# Reading an interface: a minibinder against a HIT domain protein

The starting design is a helical minibinder of 82 residues that rests its second and fourth helices against a HIT domain-containing protein from Acidimicrobiales. Nothing here is measured in a laboratory: the structures are computed, and each effect is judged from the predicted interface.

Target: MQLDPVCVSCTSPEDDPLTFAVSQFWKVVLHPDQSVPGALLLVSLRHVAKVGELDEREALEFFALYRLIEAALENELGASMVNVSCLRNWAYREDNADPPWLDGRPNPHVHWHVAPRYARPVAIAGDRFVDGQFGEELIWRGERVGRDVQREIIDRLSVHLGLQ

Starting design: SSILDAIDELVERMRAEGAPPAAVRRAAQRAIFSIRVNKDEVGLSREEARELLRAAIRFTDNPRLRERLRERLRRLFGDSAD

This is the structural model for those sequences.
Amino acid sequence: MQLDPVCVSCTSPEDDPLTFAVSQFWKVVLHPDQSVPGALLLVSLRHVAKVGELDEREALEFFALYRLIEAALENELGASMVNVSCLRNWAYREDNADPPWLDGRPNPHVHWHVAPRYARPVAIAGDRFVDGQFGEELIWRGERVGRDVQREIIDRLSVHLGLQ
Amino acid sequence: SSILDAIDELVERMRAEGAPPAAVRRAAQRAIFSIRVNKDEVGLSREEARELLRAAIRFTDNPRLRERLRERLRRLFGDSAD
């Protein structure tokens, strides 16, 4: 499997508390920014730079996995719909690129941002969340939440996934 | 059951190779999730869903998740798993 030893997506330890499920080709990572509850990443296990370079099994498993993730977000957190996009902009920064450049060139790692959206308020870990931008493009606010909130979100999603 | 047998075979192989208990558990969890992902697309049979749920309960080390999964097992199948 192609890996880059300085890429955080390649080198994240198996006991990372935000990584809560791993399939054959993808890992599921709760996003540290919870501007919308349940925001997460689907990260390819292989260091692949472009979506068009995914092989057939990786691509098919992505959609099989995404279907479960979308249903979990809707059924367990009350999301009204779910957006998904592959954004790799940080790999192209000239300073502090993430992942770092390799041999003087950008070296992105394919990952999908999964952003649940909420037409109505929801309650998670005793906190009320209102998606005030529903119907508009999400603006990420750098919303850090406590470990108890992260744990509740992961536990709820994991019930639907039938795993951890 | 074929799902449980496949997971047990993986576990037995890893133990025979001297894998640590935590690594065996993580591998079982990963195998269970991969089966769920790939078979759910084409529709899990009722017995397959029961087997995966039982395996998930067996191999989780998260007591909150285990209790939630046991509740789901009971609700869907009337079963209890230890």
């Amino acid at each position: 499997m192609q890996l880059d030893p300085v890429c955080v997506s390649c080198t994240s330890p198996e006991d990372d508390p935000l990584t809560f499920a791993v399939s054959q080709f993808w890992k599921v990572v709760l996003h540290p920014d919870q501007s919308v509850p349940g925001a997460l990443l689907l990260v390819s296990l292989r260091h692949v730079a472009k979506v068009g370079e995914l092989d057939e099994r990786e691509a098919l498993e992505f959609f099989a996995l995404y279907r479960l993730i979308e249903a979990a977000l809707e059924n367990e957190l009350g999301a009204s719909m779910v957006n998904v996009s592959c954004l790799r902009n940080w790999a192209y920064r000239e300073d502090n690129a993430d992942p770092p450049w390799l041999d003087g060139r950008p070296n992105p790692h394919v990952h999908w941002h999964v952003a649940p959206r909420y037409a109505r308020p929801v309650a998670i870990a005793g906190d009320r969340f209102v998606d005030g931008q529903f119907g508009e493009e999400l603006i990420w606010r750098g919303e850090r939440v406590g470990r108890d909130v992260q744990r509740e979100i992961i536990d709820r999603l994991s019930v639907h996934l039938g795993l951890q | 059951s074929s799902i449980l047998d496949a997971i047990d075979e993986l576990v037995e192989r890893m133990r025979a190779e001297g894998a640590p208990p935590a690594a065996v558990r993580r591998a079982a969890q990963r195998a269970i999730f991969s089966i769920r992902v790939n078979k759910d697309e084409v529709g899990l049979s009722r017995e397959e869903a029961r087997e995966l749920l039982r395996a998930a309960i067996r191999f989780t080390d998260n007591p909150r998740l285990r209790e939630r999964l046991r509740e789901r097992l009971r609700r869907l199948f009337g079963d209890s798993a230890d």

On helix 2, binder F33 and V37 cover a largely hydrophobic patch that includes target V22, L65, L68 and L161. Around them, binder R26, S34, N38 and D40 make polar contacts. Helix 4 lies against target S158 and V159, while binder N62, in the preceding loop, reaches target D155.

## Step 1: Q29F and N62P

What happens with a phenylalanine in helix 2 and a proline in the loop?

Result: The pair comes out far behind in the prediction, with no reliable placement on the target. Binder Q29 has no steady contact to lose, but N62 hydrogen-bonds to target D155. Proline cannot donate that bond and also constrains the backbone, though either mutation could be responsible. The starting design remains the working design.

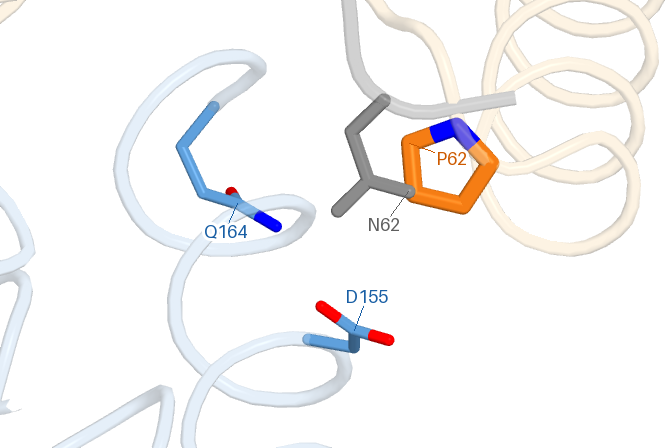
N62P near target D155 and Q164, with the old side chain gray, the new one orange and target residues blue. Here and below, any dashes link polar atoms that lie close in one sampled model; only those that persist from model to model count as bonds in the text.

## Step 2: R36L

Can leucine stand in for this arginine on helix 2?

Result: The mutant comes out behind and is dropped. Binder R36 lies against target L68 and L161 and hydrogen-bonds to the backbone of target H160 and L161. A leucine side chain cannot make those bonds, but its pose is too uncertain to show whether that is the cause.

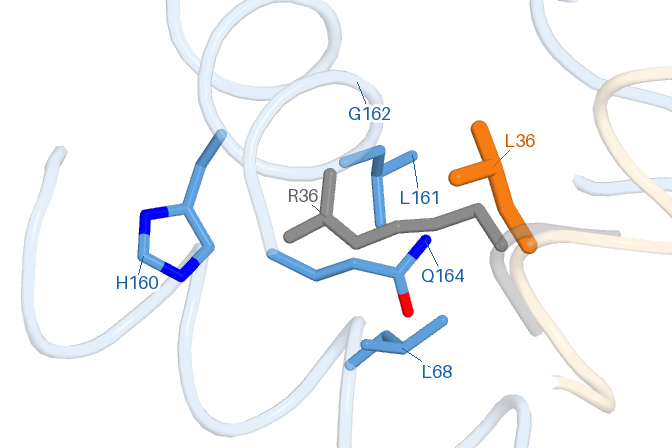
R36L beside target L68, H160, L161, G162 and Q164.

## Step 3: R30Q

What if another helix 2 arginine becomes a shorter, neutral glutamine?

Result: The prediction puts R30Q ahead, and it enters the working design. Binder Q30 keeps the contact with target V22 and adds a hydrogen bond to the backbone of target S23, suggesting that the amide has a suitable reach. Elsewhere, binder N38 settles against target E61, and binder R72 against target V159.

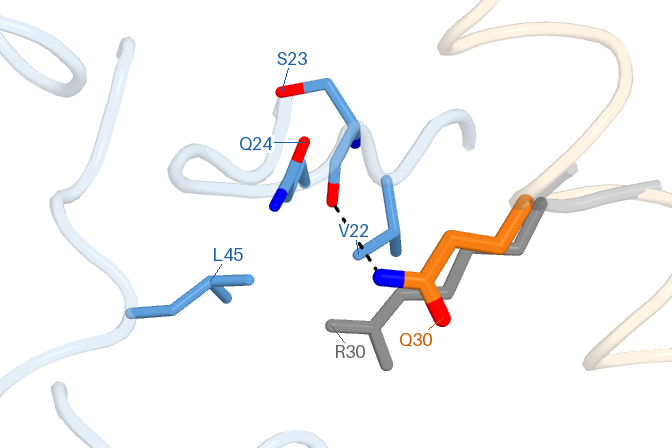
R30Q with target V22, S23, Q24 and L45.

## Step 4: V37S and E41D

How do two smaller side chains fare toward the end of helix 2?

Result: They come out far behind, and neither is kept. Binder V37 nestles among target E61, A64, L65 and L68, whereas E41 has no steady partner in the working design. The mutant finds no dependable pose. Losing valine's nonpolar surface is the likelier cause, although the pair does not isolate it.

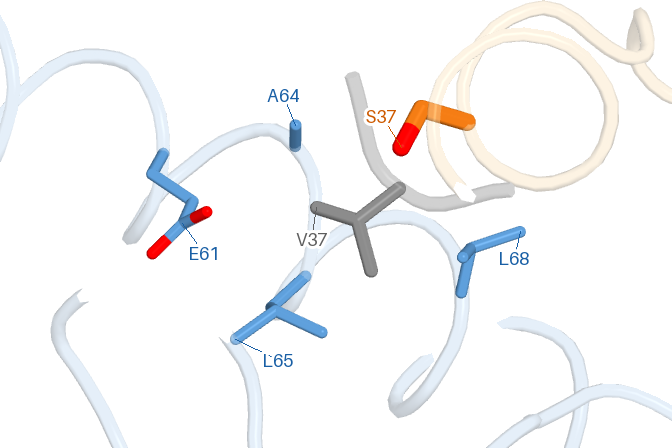
V37S among target E61, A64, L65 and L68.

## Step 5: L69H

What does histidine do in place of this helix 4 leucine?

Result: This variant falls far behind in the prediction and is set aside. Binder L69 makes a hydrophobic contact with target V159; with histidine, the binder's position becomes uncertain. A polar ring may be hard to accommodate among the present neighbours.

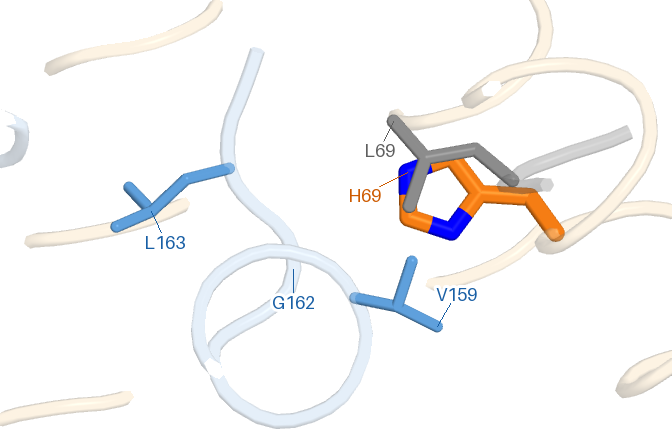
L69H near target V159, G162 and L163.

## Step 6: F33L and R68N

Suppose each contacting helix gets a shorter side chain: what follows?

Result: The working design stays, as the pair lands far behind. Binder F33 touches target A21, V22, S23, V28, L65 and L161, while binder R68 forms a salt bridge with target E152 and leans on V159. No trustworthy pose remains. Leucine may underfill the ring's site, and asparagine lacks arginine's charge and reach; either could matter.

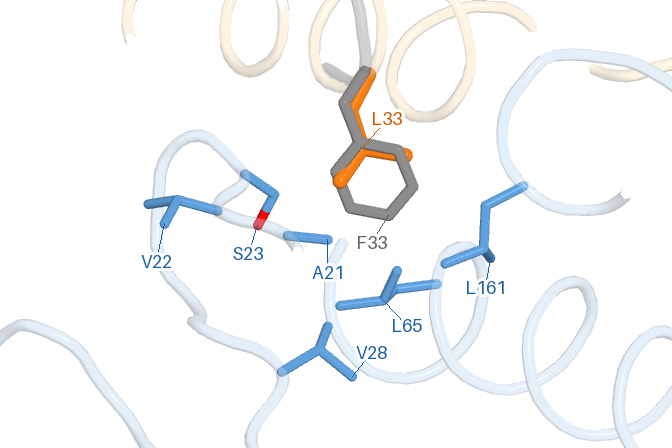
F33L among target A21, V22, S23, V28, L65 and L161.

## Step 7: D40M and A49S

What about methionine on helix 2 together with serine on helix 3?

Result: Far behind is where this pair comes out, and it is discarded. Binder D40 only grazes target R67, as binder A49 does target L163, yet the mutant cannot be placed with confidence. Such light contacts do not explain so large a loss.

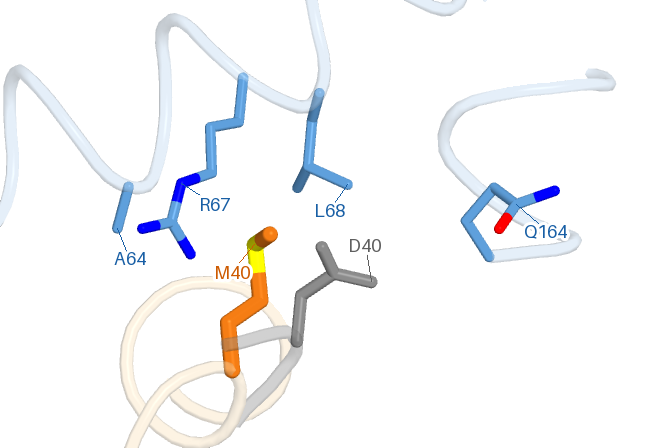
D40M near target A64, R67, L68 and Q164.

## Step 8: R36F and R75E

How does the design respond when arginines on helices 2 and 4 become an aromatic and an acid?

Result: It comes out ahead in the prediction, and both mutations carry forward. Binder R36, by now lying against target L68, L163 and Q164, gives way to a ring resting on target G162. Glycine leaves its backbone exposed, which may suit a flat ring.

Binder K39 gains a hydrogen bond to the backbone of target Q164, while some packing is lost, including binder F33 on target V28. Position 75 has no steady contact before or after, but its charge reversal could still contribute.

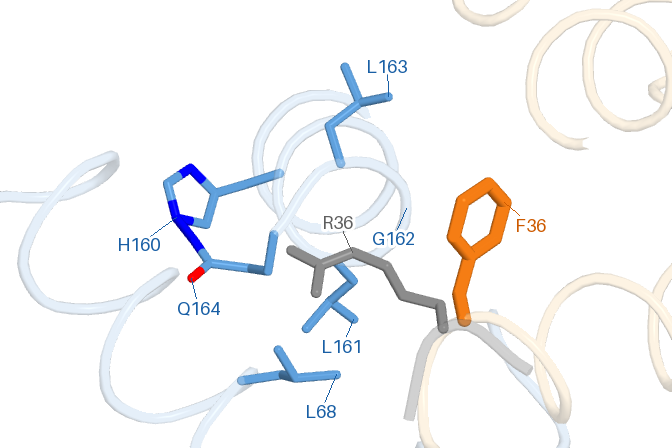
R36F beside target L68 and the stretch from H160 to Q164.

## Step 9: K39Q

Does it matter whether this helix 2 residue is lysine or glutamine?

Result: Glutamine comes out behind, so lysine stays. Binder K39 rests against target Q164 and hydrogen-bonds to its backbone, whereas Q39 merely brushes target L68. Binder R72 also loses target L163. In this setting, the hold on the target's tail appears to loosen with nothing to compensate.

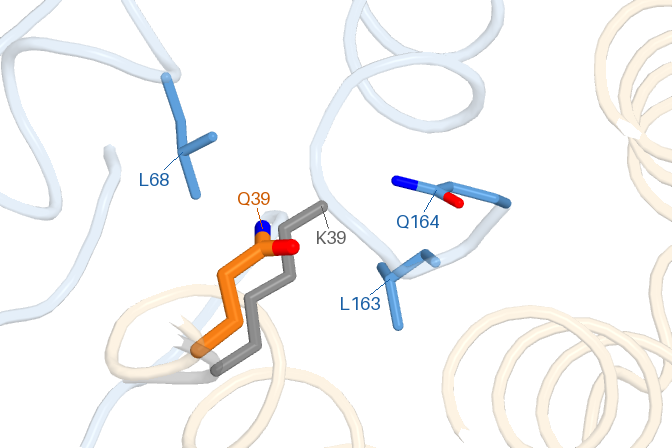
K39Q with target L68, L163 and Q164.

## Step 10: F33M and S34A

What comes of placing methionine and alanine side by side on helix 2?

Result: The prediction leaves this pair far behind, and it is not adopted. Binder F33 spans the patch around target V22, L65 and L161; binder S34 touches target S23 and hydrogen-bonds to the backbone of target Q24. The mutant has no settled pose. Ring and hydroxyl disappear together, so their effects cannot be separated.

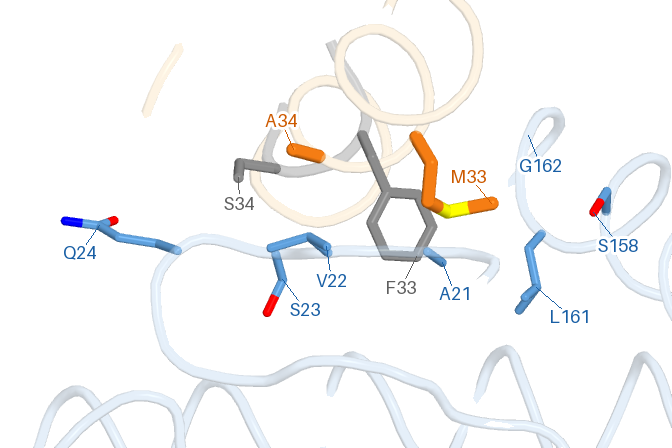
F33M and S34A near target A21 to Q24, S158, L161 and G162.

## Step 11: S34N

And if only the serine changes, this time to another polar residue?

Result: S34N comes out far behind, leaving the working design unchanged. Binder S34 fits against target S23 and bonds to the Q24 backbone, but asparagine yields no reliable arrangement. Since it too can hydrogen-bond, the site probably depends on the small size and geometry of serine's hydroxyl.

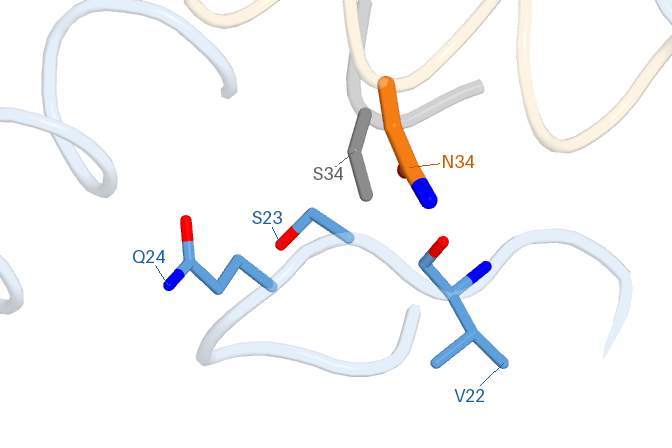
S34N beside target V22, S23 and Q24.

## Step 12: L53M and N62R

Where do methionine on helix 3 and arginine in the loop take the design?

Result: Together they come out ahead and join the working design. Binder M53 touches target L163, as leucine does. Binder R62 replaces a hydrogen bond to target D155 with a salt bridge and lies along target R151 despite their like charges. That bridge is a plausible source of the gain, though M53 may share the credit. Meanwhile, binder L65 trades target V159 for D155, and binder R72 regains V159.

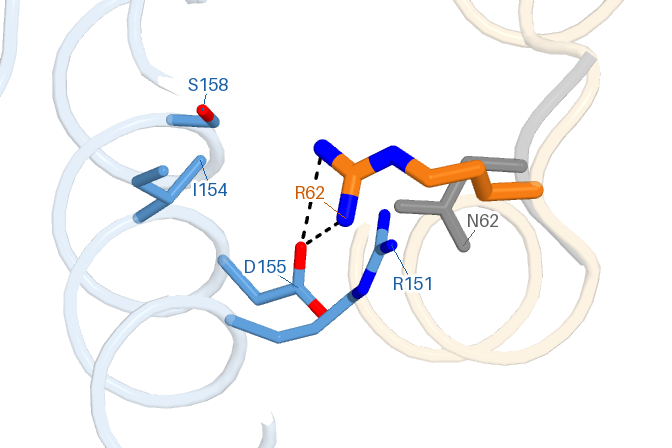
N62R with target R151, I154, D155 and S158.

## Step 13: K39Q

How does glutamine at 39 fare with M53 and R62 in place?

Result: This time it comes out ahead in the prediction and is kept. Again binder K39's bond to the backbone of target Q164 disappears, and Q39 only skims target L68. Now, however, binder R72 picks up a hydrogen bond to that same backbone. This handover may explain the reversal: a contact can become dispensable when another residue supplies it.

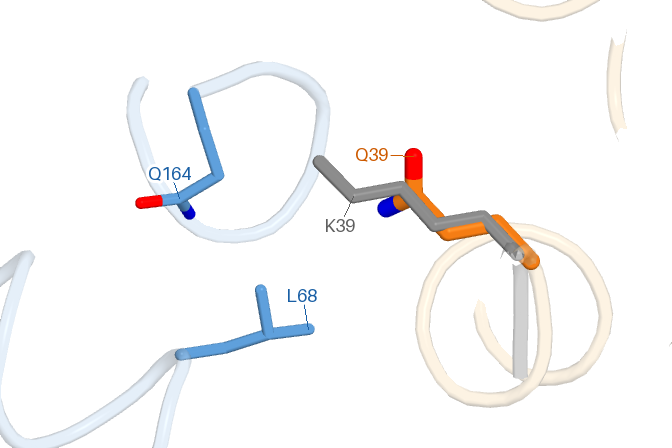
K39Q near target L68 and Q164.

## Step 14: Q30L

What if position 30 on helix 2 turns hydrophobic?

Result: Leucine puts the design far behind, so Q30 stays. Binder Q30 touches target V22 and bonds to the S23 backbone; L30 instead meets target P13, T19, F20 and A21 in a shifted pose. Binder F33 and S34 find new contacts, but binder R26 loses its salt bridge to target E14. Glutamine's directional bond may help keep the helix aligned.

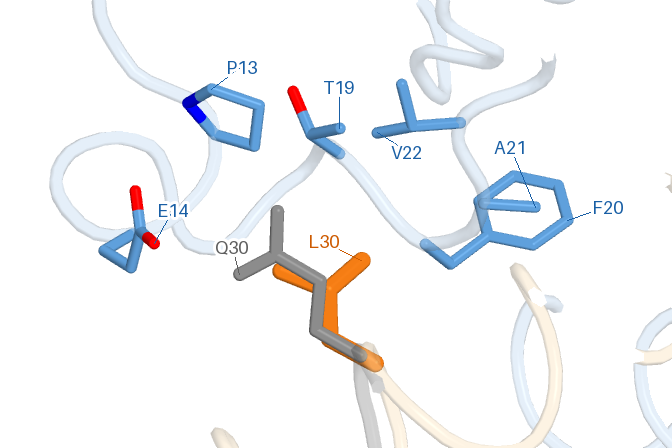
Q30L, with the old binder laid onto the new pose, near target P13, E14 and T19 to V22.

## Step 15: L69V and F77Q

How does helix 4 take a valine and a glutamine?

Result: The pair trails far behind in the prediction and is dropped. Binder L69 contacts target V159, and binder F77 contacts target L163; neither replacement keeps a steady partner. Binder F36 loses a contact with L163 too. Reduced hydrophobic cover near the target's tail is a likely cause, with each mutation's share unknown.

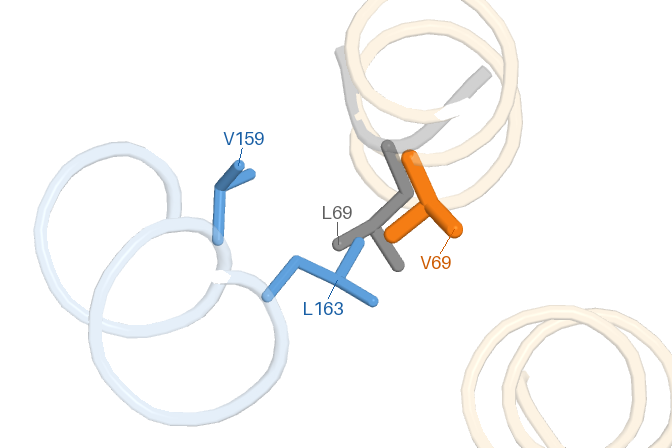
L69V with target V159 and L163.

## Step 16: A49W and L65W

What do tryptophans on helices 3 and 4 bring?

Result: They come out far behind, and neither carries forward. Binder position 49 gives up target L163 for a glancing touch on Q164. Binder position 65 moves from target D155 and S158 to S158, V159 and G162. Binder R68 loses its salt bridge to target E152, R72 its bond to target Q164, and L76 its contact with target L163. The bulky rings may be displacing their neighbours.

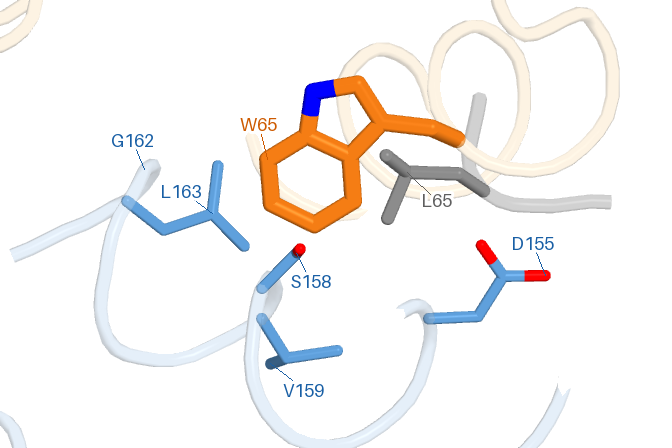
L65W beside target D155, S158, V159, G162 and L163.

## Step 17: L65R

What does a positive charge do at binder position 65?

Result: Arginine ends up behind, and leucine is retained. Both lie against target D155 and S158, and no salt bridge appears despite the nearby acid. Binder R68 gains contact with target D155, while binder R72 loses its bond to the backbone of target Q164. The cost may therefore be indirect.

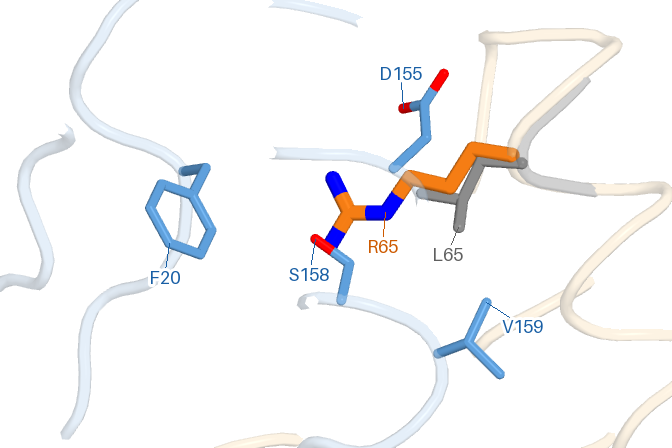
L65R near target F20, D155, S158 and V159.

## Step 18: R64E and L69H

What happens when histidine at 69 comes with a charge reversal on the same helix?

Result: The combination comes out ahead in the prediction and becomes the working design. Binder R64's salt bridge to target E152 goes, and E64 has no steady partner. Binder H69 keeps leucine's contact with target V159. Binder R68 shifts its packing from target V159 to D155, binder L65 leaves target S158, and binder R72 gains a hydrogen bond to target H160 while losing the one to Q164.

L69H alone falls far behind in step 5, so E64 or the mutations adopted in between presumably make the difference. Neither member of this pair can claim the gain alone.

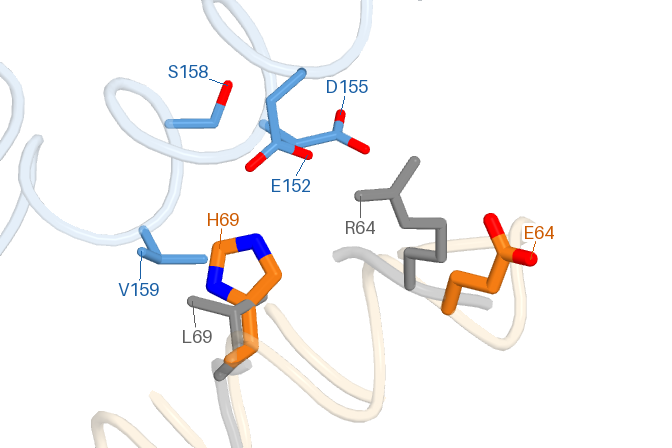
L69H and R64E with target E152, D155, S158 and V159.

## The resulting design

The best design overall carries R30Q, R36F, K39Q, L53M, N62R, R64E, L69H and R75E. It comes out far ahead of the start, with a confidently predicted interface.

Final design: SSILDAIDELVERMRAEGAPPAAVRRAAQQAIFSIFVNQDEVGLSREEARELMRAAIRFTDRPELRERHRERLRELFGDSAD

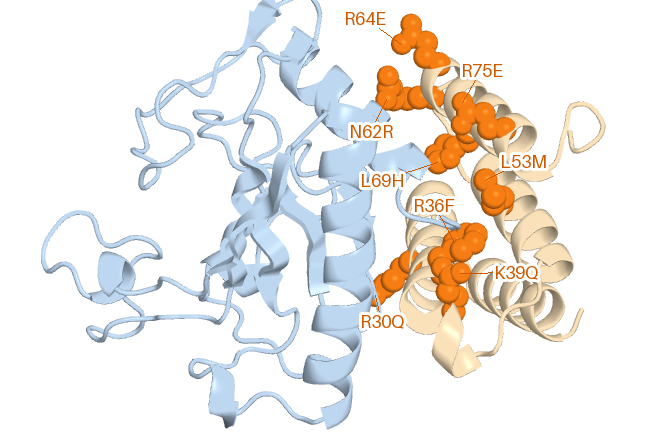
The whole final complex, with the target pale blue, the binder pale orange and side chains that differ from the start as orange spheres.

## What does this target want from a binder?

On helix 2, the predictions favor a hydrophobic centre: aromatic F33 and compact V37 over the patch around target V22, L65, L68 and L161, with F36 on target G162. Beside it, they favor glutamine at 30 and serine at 34, bonding to the backbone of target S23 and Q24. Binder R26, N38 and D40 supply polar partners for target E14, E61 and R67.

Across the rest of the interface, the favored design pairs binder R62 and R68 with target D155 and E152. Binder H69 and R72 cover target V159, and binder A49, L76 and F77 surround target L163 with nonpolar side chains.

The predictions disfavor leucine at 30 or 36, asparagine at 34 and arginine at 65. Paired mutations also caution against shrinking 33 or 37, making 77 polar, or crowding 49 and 65 with tryptophan. At 39 and 69, the same mutation comes out behind in one setting and ahead in another, so those side chains are best chosen together with the rest of the binder.